Student: Here is the starting design, a nanobody: QVQLVESGGGLVQAGGSLRLSCAASGIGESPYRMGWYRQAPGKERELVAGIISFINYKYYADSVKGRFTISRDNAKNTVYLQMNSLKPEDTAVYYCAARGSPPSDEYYWGQGTQVTVSS

Its target is a DUF6596 domain-containing protein from Mycobacteriaceae: MPGNRDAHALSALVLLHDSRRRTRVDESGALIPLDEQDRSHWDRGRIARGLEQLRLADGAPGTYLPQAVIAALHATAPTWRRTDWGTICLAYDQLAALTDSPVVRANRALAVGFRDGFPAGLAALDEVADDPRLARTNAVAPIRADLLRRAGRLREARRWYRIALEGEVAGSEPARAFLRRRLVECTLETPNGQL

Folding the sequences together gives this model.
Amino acid sequence: MPGNRDAHALSALVLLHDSRRRTRVDESGALIPLDEQDRSHWDRGRIARGLEQLRLADGAPGTYLPQAVIAALHATAPTWRRTDWGTICLAYDQLAALTDSPVVRANRALAVGFRDGFPAGLAALDEVADDPRLARTNAVAPIRADLLRRAGRLREARRWYRIALEGEVAGSEPARAFLRRRLVECTLETPNGQL
Amino acid sequence: QVQLVESGGGLVQAGGSLRLSCAASGIGESPYRMGWYRQAPGKERELVAGIISFINYKYYADSVKGRFTISRDNAKNTVYLQMNSLKPEDTAVYYCAARGSPPSDEYYWGQGTQVTVSS
Repeated sequence: MPGNRDAHALSALVLLHDSRRRTRVDESGALIPLDEQDRSHWDRGRIARGLEQLRLADGAPGTYLPQAVIAALHATAPTWRRTDWGTICLAYDQLAALTDSPVVRANRALAVGFRDGFPAGLAALDEVADDPRLARTNAVAPIRADLLRRAGRLREARRWYRIALEGEVAGSEPARAFLRRRLVECTLETPNGQL
Repeated sequence: QVQLVESGGGLVQAGGSLRLSCAASGIGESPYRMGWYRQAPGKERELVAGIISFINYKYYADSVKGRFTISRDNAKNTVYLQMNSLKPEDTAVYYCAARGSPPSDEYYWGQGTQVTVSS
């Protein structure tokens, strides 16, 4: 039954996200980005249960299935370097088609950066950055900053981290603490520390 | 020794159907990914459809969505491509591929099977 498959996809998503609860924030309360988390502390029991739920979700028609697939591809990668970015991009394409969401397309741009190189990720972000629905969210600024930082464009990244901190309408304190850390890191890595 | 054996290709009129199959042997375990690519003369090989085995996730090229369906026989390491509403533009050599988990670059390819769609 279609409703049952969507429930399995949601259960998979919840289990896979919850598997990382012990590694979400550092001792100062700041978010730990996924590429910095210690994967040996992820809850393998919850991952296994999430994967079983995902197999039961085959053909689920809603938005939970592609989200759970993205979570599963991260959870099953042995290291950050072994992440299947190609399949993650395909799952984002499915999610974007179901939602017509510029936020989903903005998050996809980060995955494109890992798949094809960070200039390609920045180009993908530019295709959606002017959507007026994004003016009411702070989704673009931190994604642009991260892509710029990874591309080595640190002065530009610093500017966009500052924009993310100043323009955020509703952000969690762990996310804000993380962004402050990134801003400081980009300042210290710039030869003279000026914008 | 890893082998991928395609079958089911042939000549068909536009609007018709074909079912391709690909049996994998010599792998020992189910591959992380199996799928179908195609190559028309003078063009680059392109993705048609694929499946991520451990979660049964299926994906398709935009040009074939709604017309082609990939499926897997869980017992046999065999994938199928049901091709409906075929168009002359679908004419190509179709290749089965299998791949290990990233960052593995190890691809296994079949020899290919010709699909020809006449107008």

How does the nanobody sit?

Tutor: Every structure and binding effect here comes from computation rather than measurement. Numbering runs sequentially along each chain, without an antibody scheme.

The binder's CDR2 loop lays Phe54, Ile55, Tyr57 and Tyr59 across a largely nonpolar helical patch, including target Leu51, Leu54, Val69 and Leu90. Binder Lys58 forms a salt bridge with target Asp58. In CDR1, Tyr32 and Arg33 engage target Asp84, while CDR3 prolines rest against target Arg82 and Asp84.

Student: Binder Arg33 has a salt bridge to target Asp84 and a hydrogen bond to Thr87. What does p.Arg33Lys do?

Tutor: Predicted affinity rises sharply, making this the incumbent, the best design so far and the base for further replacements. Lysine keeps both interactions. Binder Pro102 now meets target Pro78, and binder Pro103 gains a backbone hydrogen bond to target Arg82. Perhaps the smaller charged group lets CDR3 settle closer.

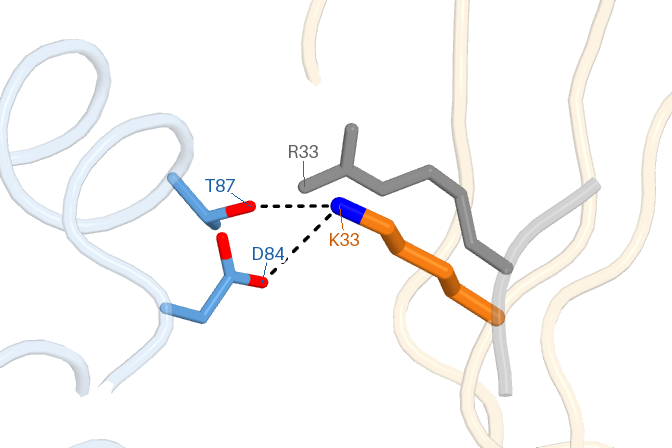
p.Arg33Lys beside target Asp84 and Thr87, with the old side chain gray, the new one orange and target residues blue. Each close-up shows one of several predicted models, with close polar atoms joined by dashes; only those that persist from model to model count as bonds in the text.

Student: What about p.Lys33Leu/p.Tyr57His? The lysine holds target Asp84 and Thr87, while the tyrosine touches target Val69 and hydrogen-bonds to Gln94.

Tutor: The modelled interface deteriorates severely. No reliable binding arrangement emerges. Leucine cannot form a salt bridge, and histidine has less reach than tyrosine, so either replacement could be responsible.

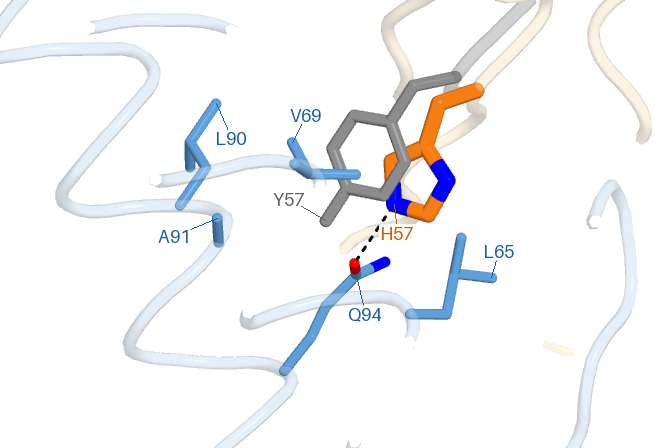
p.Tyr57His near target Val69, Ala91 and Gln94.

Student: Binder Phe54 lies against target Leu51 and Thr76, with a backbone hydrogen bond to Arg55. How does p.Phe54Leu fare?

Tutor: Predicted affinity hardly moves, so the incumbent stays. Leucine keeps target Leu51 and the backbone bond but loses Thr76, while binder Tyr57 picks up target Thr87. A smaller hydrophobic side chain seems sufficient here.

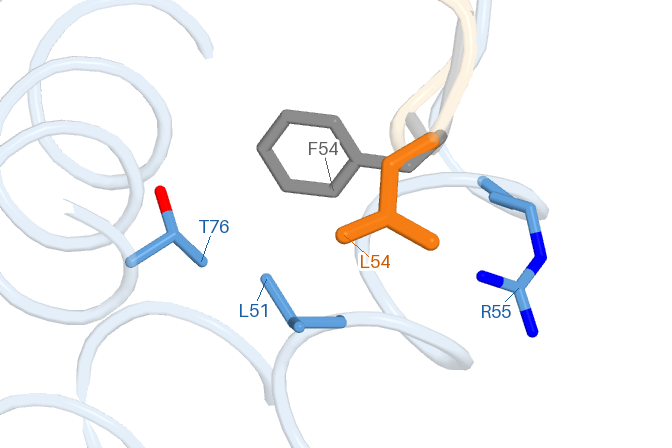
p.Phe54Leu with target Leu51, Arg55 and Thr76.

Student: And p.Asn56Arg/p.Pro102Trp? The asparagine touches and hydrogen-bonds to target Asp58, and the proline rests on target Pro78.

Tutor: This design is expected to bind about as well as the incumbent, and is not kept. Arginine leans on target Asp58 without forming a salt bridge. Tryptophan covers target Pro78 and Arg82, but binder Pro103 loses its backbone bond. Gains and losses may cancel.

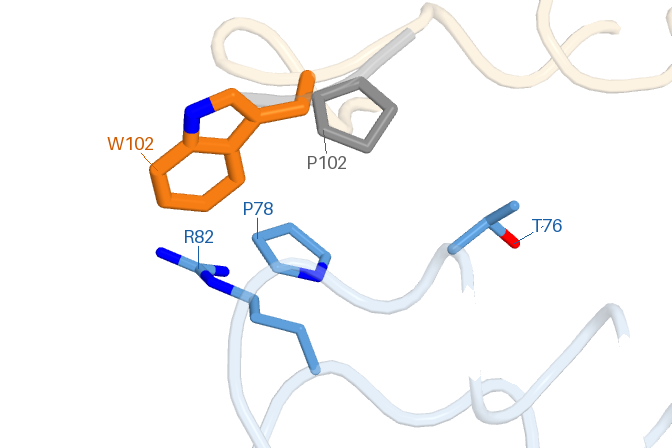
p.Pro102Trp beside target Thr76, Pro78 and Arg82.

Student: Consider p.Tyr32Asn/p.Ile55Thr/p.Tyr57Pro/p.Pro103Val. In that order, the old residues contact the target at Asp84; at Leu51, Leu54 and Val69; at Val69 and Gln94; and at Arg82.

Tutor: Predicted affinity falls steeply, and the binder cannot be placed with confidence. Plausibly the smaller side chains give up packing and hydrogen bonds, while proline distorts CDR2. Their separate effects are unknown.

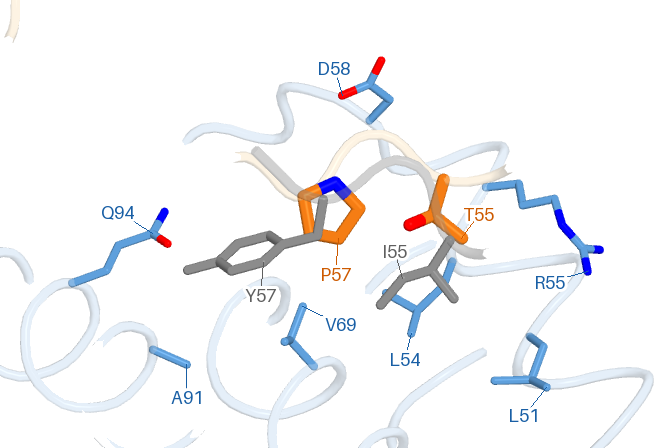
p.Ile55Thr/p.Tyr57Pro laid onto the earlier design's pose, near target Leu54, Val69 and Gln94.

Student: Binder Ser104 only grazes target Arg82. What happens with p.Ser104Asn?

Tutor: The modelled interface is about as good as before, and serine stays. Asparagine finds no lasting partner, suggesting that this position contributes little directly.

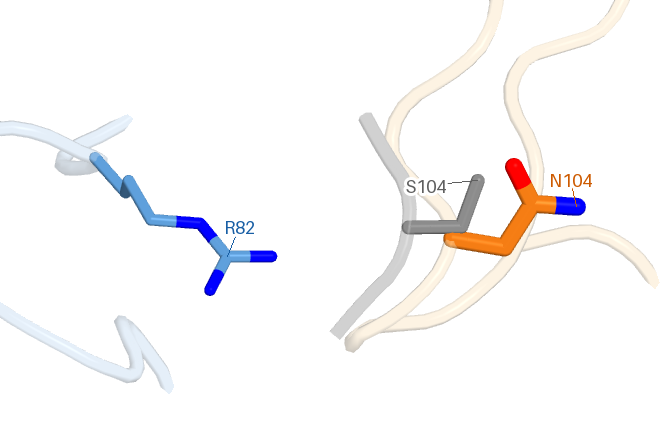
p.Ser104Asn with target Arg82.

Student: Binder Asp105 sits against target Arg82 in a salt bridge. What of p.Asp105Glu?

Tutor: There is no real change in predicted affinity, so the incumbent stands. The longer glutamate merely brushes target Pro78 and Arg82. That salt bridge may be worth little, as is common where water competes for the charges.

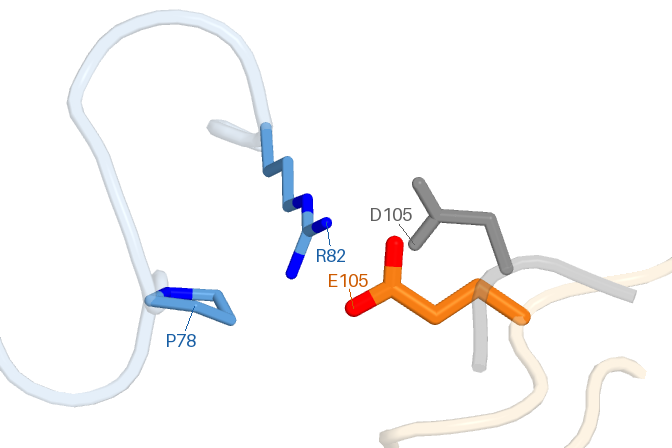
p.Asp105Glu near target Pro78 and Arg82.

Student: How about p.Phe54Leu/p.Tyr57Leu/p.Tyr59Phe/p.Pro103Leu? The old residues respectively meet the target at Leu51, Arg55 and Thr76; at Val69 and Gln94; at Thr87 and Leu90; and at Arg82.

Tutor: This is expected to be a much weaker binder, with no trustworthy placement on the target. Since p.Phe54Leu is tolerated alone, suspicion falls on the other replacements or the combination. Losing the hydrogen bond from binder Tyr57 to target Gln94 is one candidate.

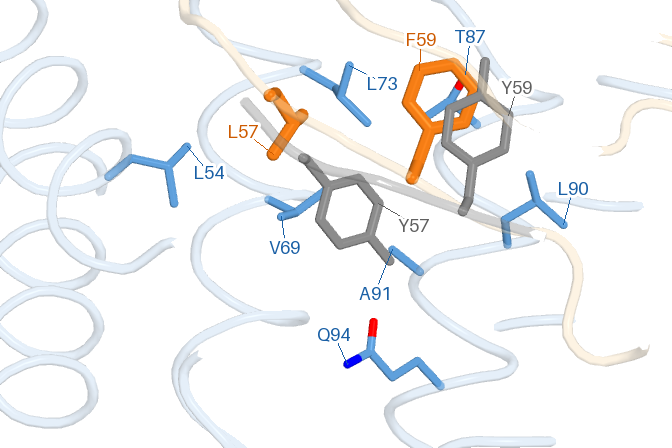
p.Tyr57Leu/p.Tyr59Phe with target Val69, Thr87, Leu90 and Gln94.

Student: Binder Tyr59 spans target Thr87 and Leu90. What does p.Tyr59Thr give?

Tutor: Predicted affinity falls. Threonine keeps only target Leu90, although binder Tyr57 gains target Thr87. The short side chain probably cannot cover the helix as an aromatic ring does.

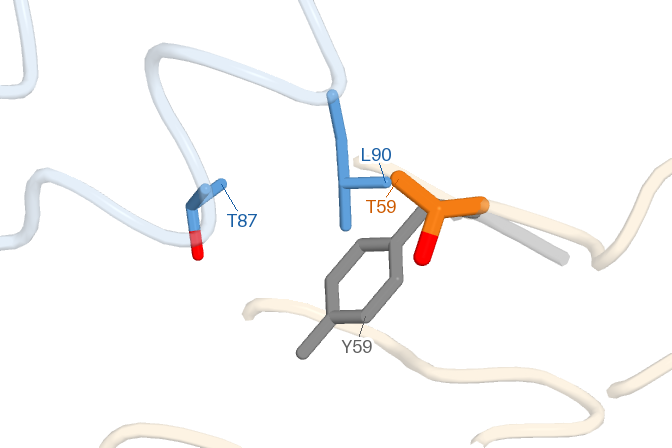
p.Tyr59Thr beside target Thr87 and Leu90.

Student: Binder Arg99 makes only glancing contact with target Asp84. And with p.Arg99Leu?

Tutor: The modelled interface deteriorates. Leucine has no stable target contact, binder Tyr32 loses its packing against target Asp84, and target Arg82 loses both the backbone bond from binder Pro103 and packing from binder Asp105. Arginine may help organize these neighbours, besides offering a favorable charge.

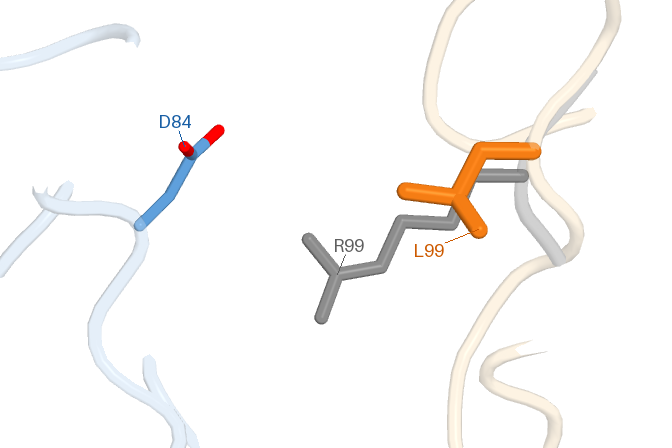
p.Arg99Leu near target Asp84.

Student: Take p.Tyr32Asn/p.Asp105Ser. The tyrosine lies against target Asp84 and hydrogen-bonds to it, and the aspartate pairs with target Arg82.

Tutor: A far weaker binder is expected. Neither new residue holds on to the target. Because p.Asp105Glu gives up the salt bridge at little cost, losing tyrosine is the likelier cause, though serine also removes a charge and neither replacement appears alone.

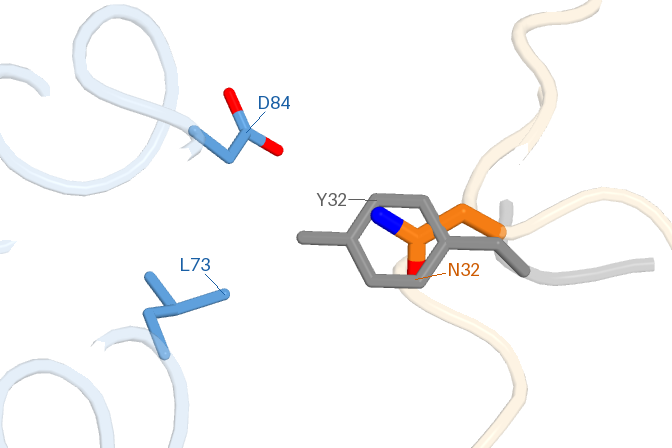
p.Tyr32Asn with target Leu73 and Asp84.

Student: What about p.Ile52Val/p.Ser104Thr? The isoleucine presses on target Thr87, and the serine skims target Arg82.

Tutor: The modelled interface improves, and this becomes the incumbent. Valine scarcely reaches target Thr87, which binder Tyr57 now contacts, and threonine has no persistent partner. That tyrosine contact also appears in designs that do not improve, so the contacts leave the gain unexplained.

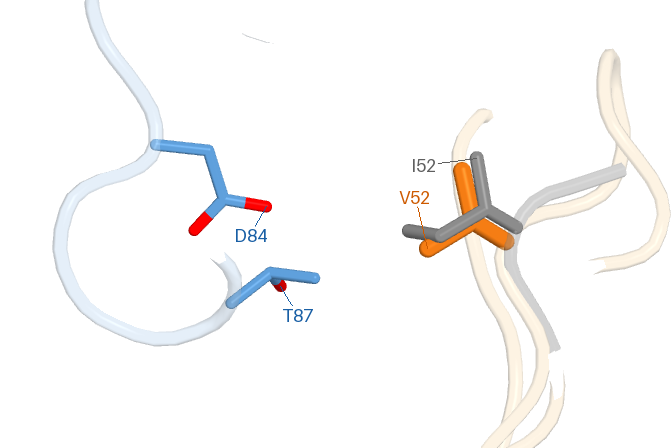
p.Ile52Val beside target Asp84 and Thr87.

Student: In this incumbent, binder Pro102 touches target Pro78, and binder Asp105 pairs with target Arg82. How does p.Pro102Leu/p.Asp105Glu compare?

Tutor: Predicted affinity stays about level, and neither replacement is kept. Leucine lightly touches target Pro78 and Arg82, and glutamate makes no lasting contact. New packing may compensate, from binder Pro103 on target Pro78 and binder Thr104 on target Arg82.

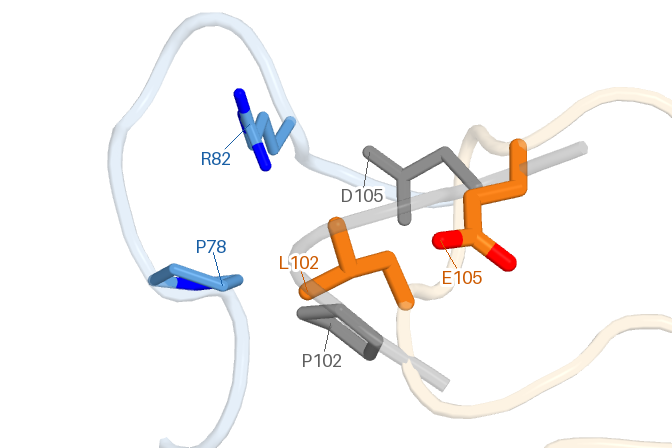
p.Pro102Leu/p.Asp105Glu near target Pro78 and Arg82.

Student: The incumbent's Arg99 now forms a salt bridge with target Asp84. What follows from p.Arg99Glu?

Tutor: The design is expected to be a weaker binder. Glutamate does not engage the target, binder Asp105 loses its salt bridge, and binder framework residue Leu47 loses contact with target Leu90. Charge repulsion is possible, but leucine also does worse here, which points to the missing arginine itself.

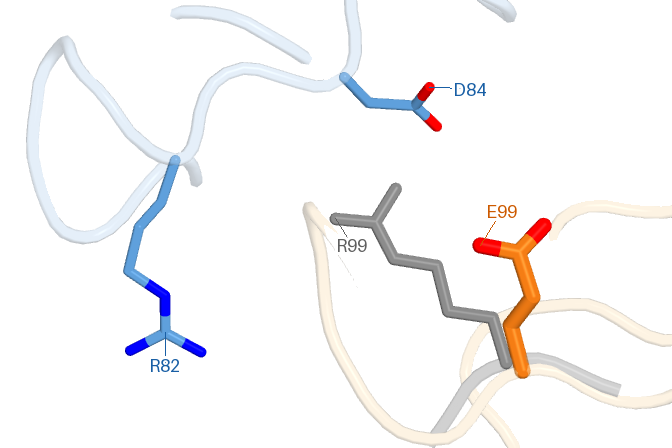
p.Arg99Glu with target Arg82 and Asp84.

Student: And p.Ser53Phe/p.Asn56Gly/p.Pro102Leu/p.Pro103Glu? The serine has no regular target partner, and the asparagine hydrogen-bonds to target Asp58. The first proline touches target Pro78, and the second bonds through its backbone to target Arg82.

Tutor: Predicted affinity rises, giving a new incumbent. Leucine and glutamate both lie against target Pro78, glycine just grazes target Asp58, and phenylalanine makes no steady contact. Binder Arg99 comes near target Arg82, normally an unfavorable pairing. Removing the prolines may let CDR3 fit better, but no single replacement can take the credit.

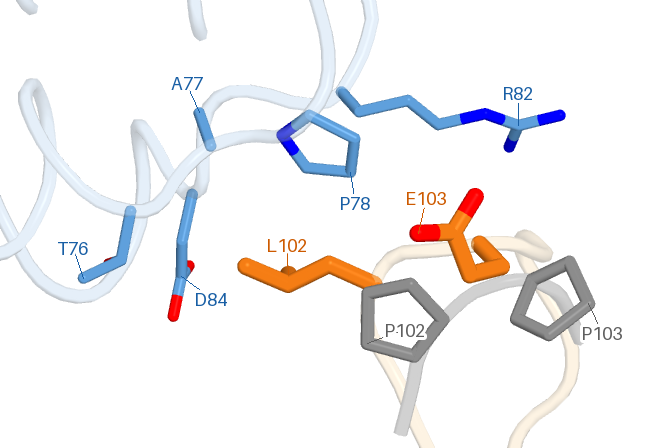
p.Pro102Leu/p.Pro103Glu beside target Thr76, Pro78 and Arg82.

Student: What does p.Tyr32Arg/p.Leu102Phe do? The tyrosine still touches and hydrogen-bonds to target Asp84, and the leucine rests on target Pro78.

Tutor: The modelled interface deteriorates greatly. Phenylalanine spreads over target Thr76, Ala77, Pro78 and Arg82, with a backbone bond to the last. However, the new arginine only brushes target Arg82, and binder Glu103 leaves target Pro78. Losing tyrosine's hold on target Asp84 probably outweighs the added packing, though the effects are not separated.

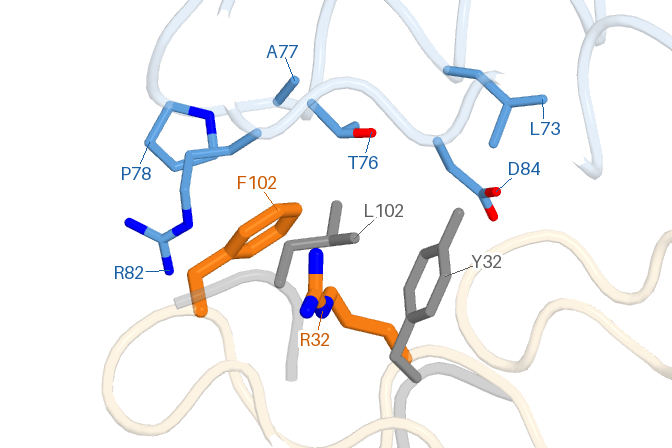
p.Tyr32Arg/p.Leu102Phe near target Pro78, Arg82 and Asp84.

Student: Which design comes out best overall?

Tutor: The one carrying p.Arg33Lys/p.Ile52Val/p.Ser53Phe/p.Asn56Gly/p.Pro102Leu/p.Pro103Glu/p.Ser104Thr. Its interface is confidently modelled, and it is expected to be a much stronger binder than the starting design. Its sequence is: QVQLVESGGGLVQAGGSLRLSCAASGIGESPYKMGWYRQAPGKERELVAGIVFFIGYKYYADSVKGRFTISRDNAKNTVYLQMNSLKPEDTAVYYCAARGSLETDEYYWGQGTQVTVSS

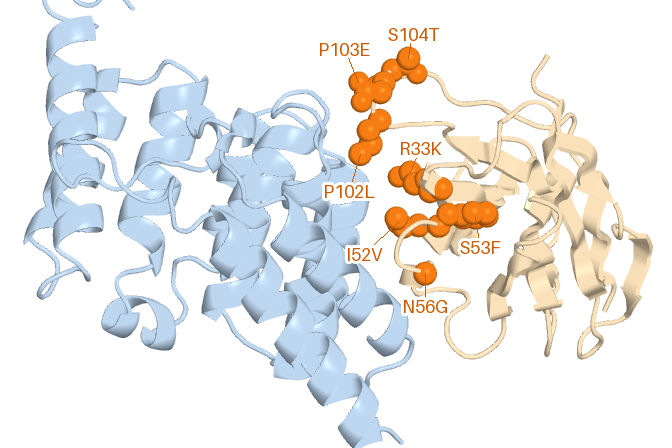
The whole final complex, with the target pale blue, the binder pale orange and side chains that differ from the start as orange spheres.

Student: So what does this target want from a binder?

Tutor: The predictions favor a polar grip on target Asp84, with tyrosine at binder position 32 and lysine, in preference to arginine, at 33. They also favor arginine at binder position 99 over leucine or glutamate, although its contacts vary.

On the helices, they favor hydrophobic cover from CDR2: phenylalanine or leucine at 54, isoleucine at 55, and tyrosines at 57 and 59. Binder Tyr57 adds a hydrogen bond to target Gln94. Binder Lys58 pairs with target Asp58, though no replacement tests its value.

Binder positions 102 to 105, near target Pro78 and Arg82, appear more tolerant, but extra contact there does not guarantee higher predicted affinity. The predictions argue against shrinking binder Tyr59 to threonine and, on evidence from combined replacements only, against removing binder Tyr32, Tyr57 or the positive charge at 33.